The target is a DUF4828 domain-containing protein from Enterococcus.

Target sequence: MKKKQEKSFDPSQYQGVWSFIDDNQQNEQLRVSPTFDFSINDHSLGTTLIELNEQQLIVRDHYGYYLTLSYEKMTFYDESTDSTYQIKKIGH

Starting minibinder sequence: GPVKVELEVFVPKPRLPYDVYHAADPEMVKAGVPEDVAIAVVHGLKEALKSGKPVEVDHEGNRALVEVERKNGDVLVRLRLFVKKLVPQ

Backbone model:
């Protein structure tokens, strides 16, 4: 019986700095820390990790809003604005 | 009876709603507003920022009127709270 080697998932795919264009057409940066805390505009959002897999990272902020970084779609959903942004990684 | 708290929070050129939340939340905490009430007010502030209209908040009998004014890219937040009991500072 042949054994097929499974791809391993590396959670660091989410960590680092991502850029997106906000609802006001301004370039913003989302920072994802080694502990998966989200920061925007140099402010930590006080996030708790909810889901972490190859397709997406979901966290919940201090106010109870869910934030989703989809690696599959390369999008960032921010419940506090009800918006989904296209993102690209720009740093580590 | 409830305790009235009135706050005005000026937020110069906010980029995202989080900039407004991060400015207003500490002022409520400093005034003795309980954390759960302050969070409910932040939810009302999200709605006021979206609509441009005043928002009434009721959290377990604690009440707030949340108003925002935008001028030249700046935001002024006006909060009028009626809180059952303040948290000692």
């Amino acid at each position: 019986m042949k054994k097929k080697q499974e791809k391993s998932f590396d959670p660091s795919q989410y960590q680092g700095v991502w850029s997106f264009i906000d609802d006001n057409q301004q370039n913003e940066q989302l920072r994802v820390s080694p502990t998966f805390d989200f920061s925007i505009n140099d402010h930590s959002l006080g996030t708790t990790l909810i889901e972490l897999n190859e397709q997406q990272l979901i966290v919940r902020d201090h106010y109870g809003y869910y934030l989703t970084l989809s690696y599959e779609k390369m999008t960032f959903y921010d419940e506090s604005t009800d918006s989904t942004y296209q993102i690209k990684k720009i740093g580590h | 009876g409830p305790v009235k708290v009135e706050l005005e929070v000026f937020v110069p050129k906010p980029r995202l709603p989080y900039d407004v939340y991060h400015a207003a939340d500490p002022e409520m905490v400093k005034a003795g507003v309980p954390e759960d009430v302050a969070i409910a007010v932040v939810h009302g502030l999200k709605e006021a920022l979206k609509s441009g209209k005043p928002v009434e908040v009721d959290h377990e009998g604690n009440r707030a009127l949340v108003e925002v004014e935008r001028k030249n890219g700046d935001v002024l937040v006006r909060l009028r709270l009626f809180v059952k009991k303040l948290v000692p500072q």

All structures and binding outcomes described here are computed predictions rather than experimental measurements.

The first mutant carries Lys50Thr, in the binder's second helix, where the lysine forms a salt bridge with the target's Asp82. It is predicted to bind about as well as the reference (the best design so far, here the starting one), which stays in place. Thr50 makes no lasting contact, and the binder's Lys46 also loses its salt bridge to the target's Asp82 and its hydrogen bond to the Glu79 backbone. These links appear to be dispensable.

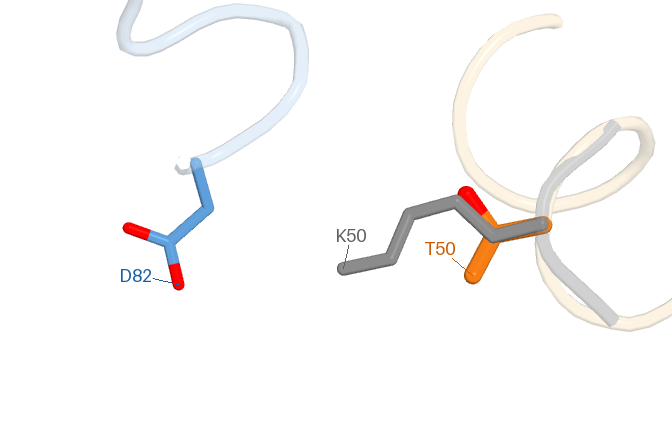
Lys50Thr beside the target's Asp82, with the old side chain in gray, the new one in orange and target residues in blue. Each close-up shows one of several predicted models, with close polar atoms joined by dashes; the discussion ignores those that don't recur across predictions.

Leu16Glu changes a binder loop residue that rests against the target's Asp22, Glu28 and Ile40. The mutant is predicted to bind worse. Glu16 cannot be placed reliably, but a plausible explanation is that it trades nonpolar contact for a negative charge beside two acidic side chains.

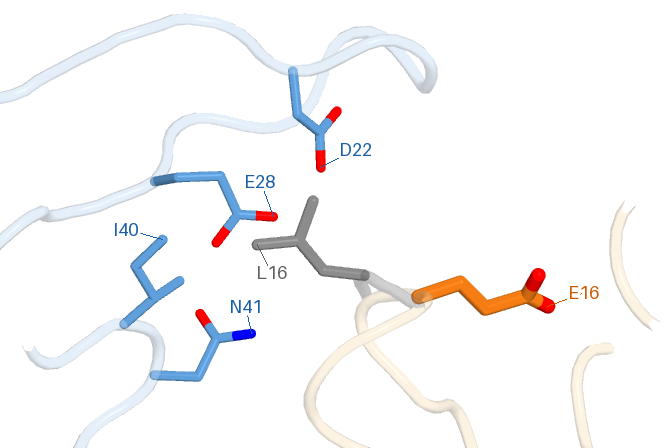
Leu16Glu with the target's Asp22, Glu28, Ile40 and Asn41.

Leu16Phe puts an aromatic ring in place of the same leucine. Predicted binding is essentially unchanged, so leucine stays. Phe16 keeps all of leucine's target partners and adds Phe20 and Thr81, while the binder's Arg15 stops lying against the target's Glu28 and its Asp25 loses a hydrogen bond to the target's Tyr63. The site seems to accept a larger hydrophobic group without any net reward.

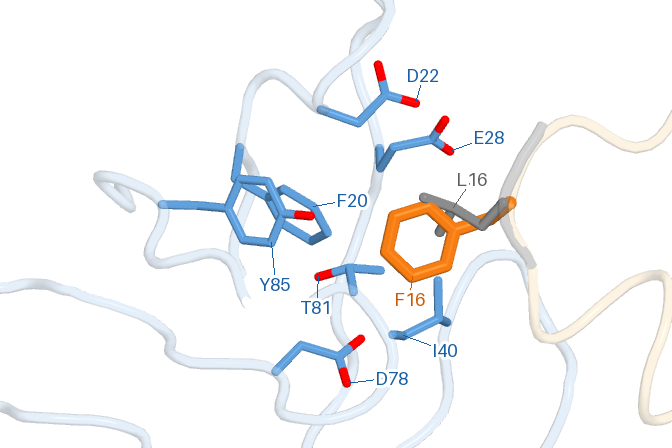
Leu16Phe among target residues including Phe20, Asp22, Glu28, Ile40 and Thr81.

Next door in the loop, Arg15Glu replaces an arginine that hydrogen-bonds to the target's Gln26 and the Asn27 backbone, lies against Gln26 and Glu28, and forms a salt bridge with Glu28. This mutant is predicted to bind worse. The new residue's position is uncertain, but reversing the charge probably turns attraction to Glu28 into repulsion.

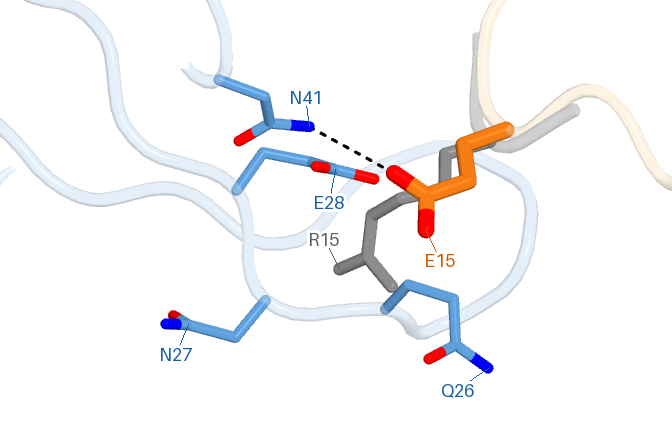
Arg15Glu with the target's Gln26, Asn27, Glu28 and Asn41.

With Leu16Asn, the leucine lying against the target's Asp22, Glu28 and Ile40 becomes a neutral, polar residue of similar size. The prediction is for worse binding. Asn16 only grazes the target's Ile40 and Asn41, and small gains by the binder's Tyr21 and Asp25 evidently do not compensate. Since asparagine is uncharged, the loss of hydrophobic surface may be enough to hurt here.

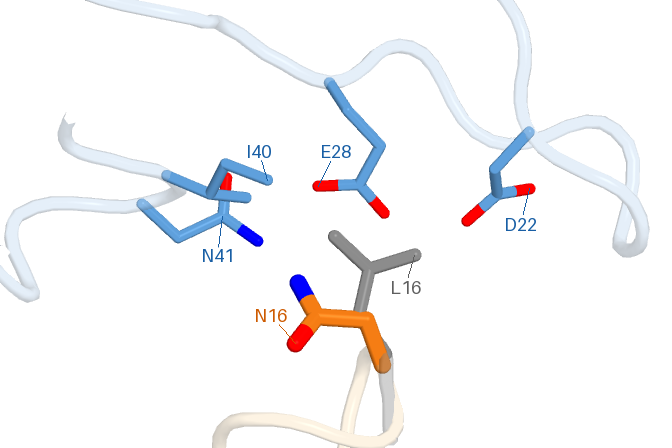
Leu16Asn with the target's Asp22, Glu28, Ile40 and Asn41.

Tyr21Ile, in the binder's first helix, replaces a ring that sits against the target's Tyr63. The mutant is predicted to bind worse than the reference. There is no dependable placement for Ile21, though a shorter, branched side chain may be unable to reproduce the contact between the rings.

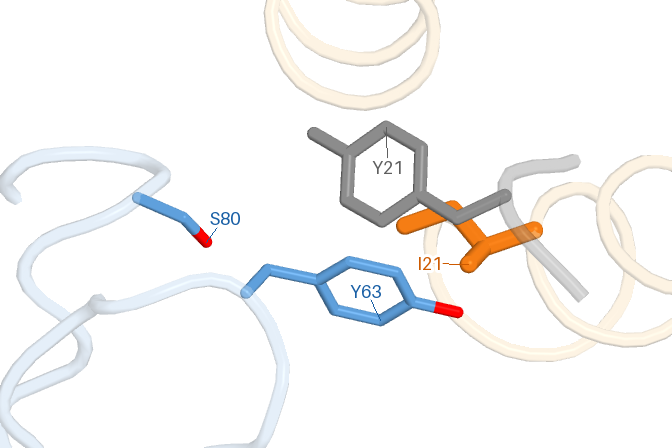
Tyr21Ile near the target's Tyr63 and Ser80.

Arg15Ala trims to a methyl group the arginine that engages the target's Gln26, Asn27 and Glu28. Worse binding is predicted, and the model leaves the alanine's contacts unresolved. Alanine brings no repelling charge, which suggests that the arginine's own interactions are worth something.

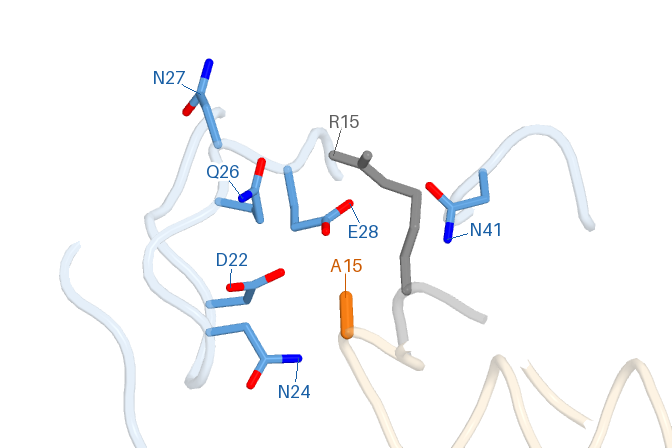
Arg15Ala with nearby target residues, including Gln26, Asn27 and Glu28.

Arg15His offers the same target residues a polar ring instead. This mutant is predicted to bind about as well as the reference, and arginine is retained. His15 touches the target's Glu28 and hydrogen-bonds to it, without the salt bridge or the links to Gln26 and Asn27. Taken together, the changes here suggest that a hydrogen-bond donor able to reach Glu28 is sufficient.

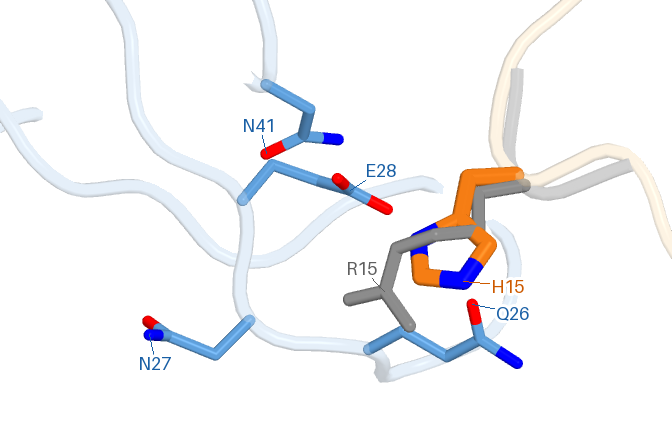
Arg15His with the target's Gln26, Asn27, Glu28 and Asn41.

Leu16Lys brings a positive charge to the leucine's place against the target's Asp22, Glu28 and Ile40. It is predicted to bind far worse. Lys16 has no well-defined position, so the size of the drop is unexplained. Acidic neighbours might seem to invite a lysine, yet the pattern across these mutants points to a need for hydrophobic contact.

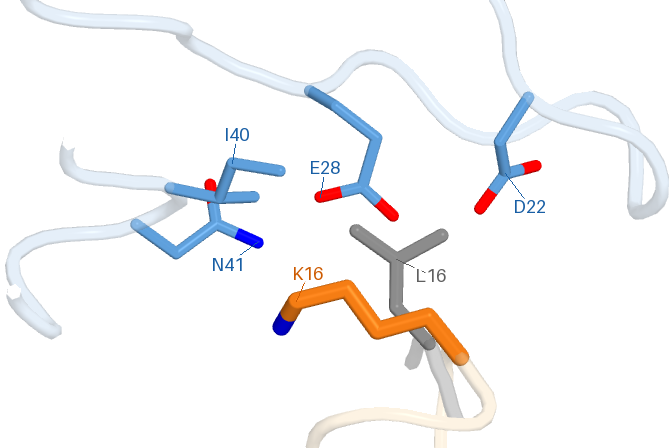
Leu16Lys with the target's Asp22, Glu28, Ile40 and Asn41.

In the binder's second helix, Ile39Tyr enlarges a residue that leans on the target's Tyr63. Here the prediction is for far worse binding. The model cannot settle where Tyr39 lies; the ring may simply be too large for the space isoleucine fills.

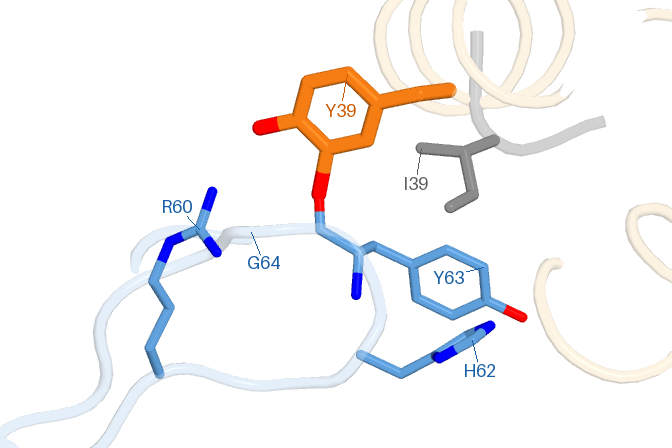
Ile39Tyr with the target's Arg60, His62, Tyr63 and Gly64.

One helical turn along is His43Trp. The binder's histidine hydrogen-bonds to the backbone of the target's Tyr63 and rests against Tyr65. The mutant is predicted to bind far worse. With no trustworthy placement for Trp43, one can only infer that its bulk crowds the site and disrupts the backbone hydrogen bond.

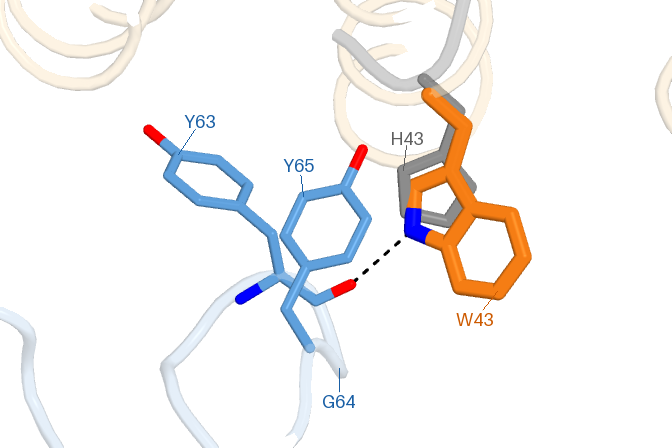
The binder's His43Trp with the target's Tyr63, Gly64 and Tyr65.

His22Arg, in the binder's first helix, replaces a histidine that touches the target's own His43. This mutant is predicted to bind better and becomes the reference. Arg22 touches the same residue, so the contacts do not explain the gain. A long, positive side chain may suit this generally acidic target surface.

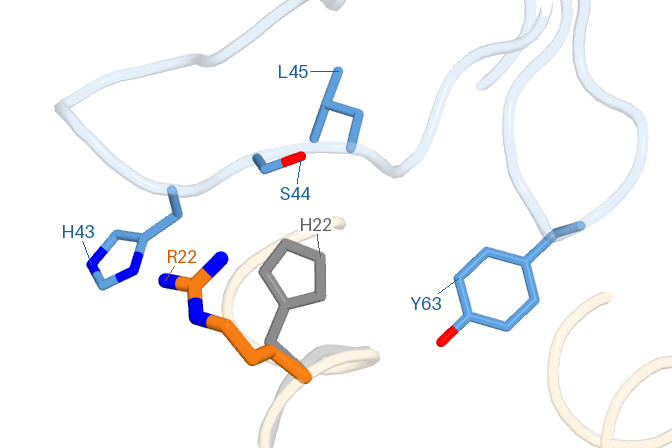
His22Arg with the target's His43, Ser44, Leu45 and Tyr63.

On that background, Asp25Tyr changes a first-helix residue that touches and hydrogen-bonds to the target's Tyr63. Better binding is predicted, and the mutant, carrying both Arg22 and Tyr25, takes over as the reference. Tyr25 gives up that hydrogen bond but lies against both His62 and Tyr63 of the target. The binder's Tyr18 and Tyr21 also gain contact with the target's Tyr63 and Tyr65, respectively. Broader ring contact probably outweighs the lost bond, and shedding a negative charge may help.

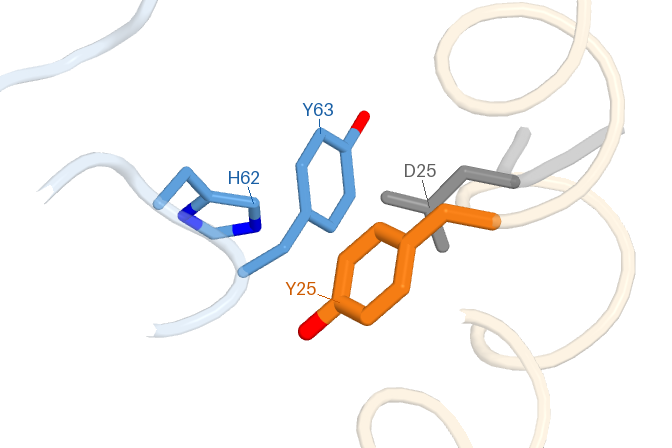
Asp25Tyr with the target's His62 and Tyr63.

Tyr21Leu replaces a binder tyrosine that now touches the target's Tyr63 and Tyr65 and hydrogen-bonds to the Ser80 backbone. The mutant is predicted to bind far worse, and the leucine's contacts are uncertain. As with isoleucine, hydrophobic character alone seems insufficient. The tyrosine's ring, its hydroxyl or both may be needed.

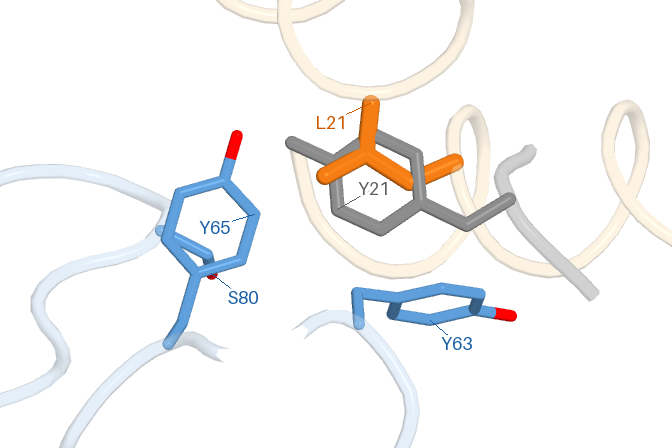
Tyr21Leu with the target's Tyr63, Tyr65 and Ser80.

Lys50Trp swaps the lysine paired with the target's Asp82 for a large aromatic residue. Predicted binding is worse. Trp50 only brushes the target's Thr81, while the binder's Lys46 loses its salt bridge to Asp82 and its Tyr21 loses the hydrogen bond to the target's Ser80 backbone. Threonine gave up the same salt bridges without penalty in the starting design, so the likelier cause is tryptophan's bulk disturbing nearby contacts.

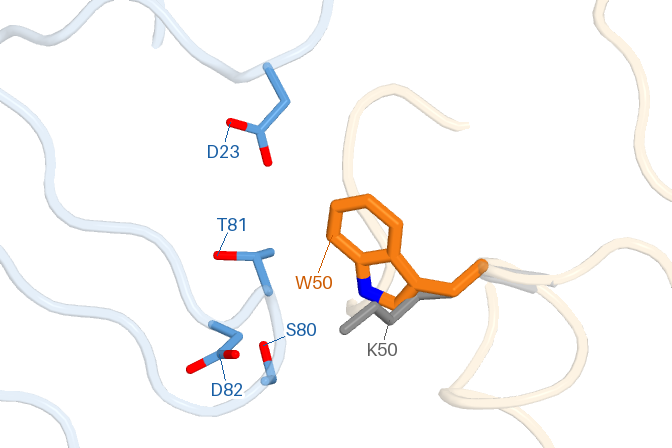
Lys50Trp with the target's Asp23, Ser80, Thr81 and Asp82.

Tyr18Arg changes a first-helix residue that touches the target's Ile40, Leu45, Asp61, Tyr63, Asp78 and Ser80, with hydrogen bonds to Asp61, Asp78 and Ser80. The mutant is predicted to bind far better and becomes the reference. Arg18 forms salt bridges with both aspartates, still hydrogen-bonds to Ser80 and stays against Leu45 and Ser80. Some nonpolar contact goes, including that of the binder's Leu16 with the target's Ile40 and its Tyr21 with the target's Tyr65. A positive group between two carboxylates probably more than repays this, showing that a residue with many contacts can still have a better replacement.

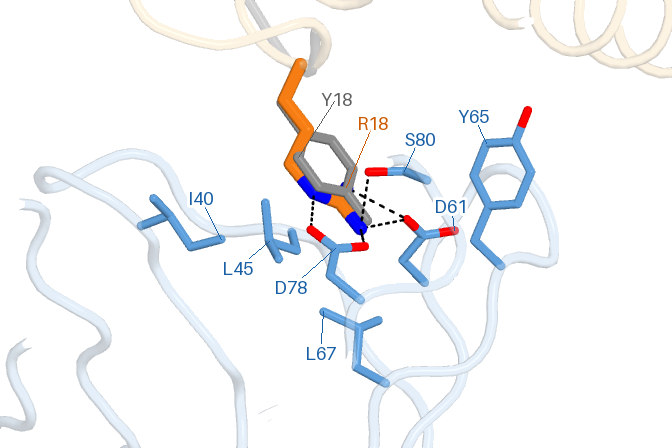
Tyr18Arg among target residues including Leu45, Asp61, Asp78 and Ser80.

The best design overall combines Tyr18Arg, His22Arg and Asp25Tyr, all in the first helix. It is predicted to bind far better than the starting design, with a confidently modelled interface in which Arg22 and Tyr25 also hydrogen-bond to the target's His43 and His62, respectively.

Final sequence: GPVKVELEVFVPKPRLPRDVYRAAYPEMVKAGVPEDVAIAVVHGLKEALKSGKPVEVDHEGNRALVEVERKNGDVLVRLRLFVKKLVPQ

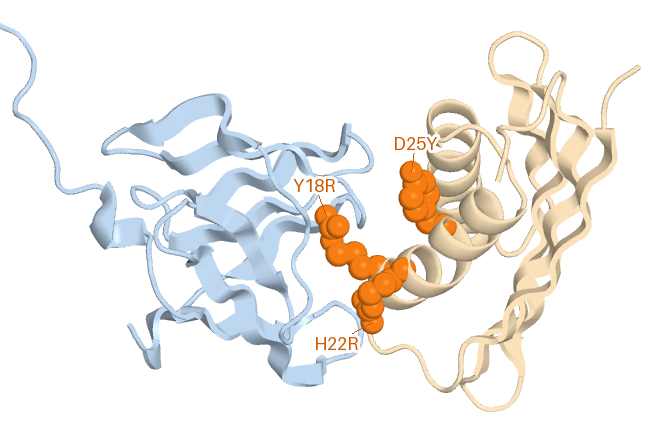
The final complex, with the target in pale blue, the binder in pale orange and the changed side chains as orange spheres.

For this target, the predictions most strongly favor arginine at binder position 18, bridging the target's Asp61 and Asp78. They also favor arginine at 22, beside the target's His43, and tyrosines at 21 and 25 around the target's Tyr63. In the binder's loop, position 15 calls for a hydrogen-bond donor that reaches the target's Glu28, such as arginine or histidine, and position 16 for a hydrophobic residue such as leucine or phenylalanine. In its second helix, Ile39 and His43 are best kept against the target's Tyr63 and Tyr65, whereas the Lys50 salt bridge appears optional.

The predictions argue against glutamate or alanine at binder position 15, polar or charged residues at 16, aliphatic replacements at 21, and bulkier aromatics at 39, 43 and 50. Positive charge is favored selectively, with the greatest predicted gain where it meets the paired aspartates and a large predicted loss where it displaces Leu16.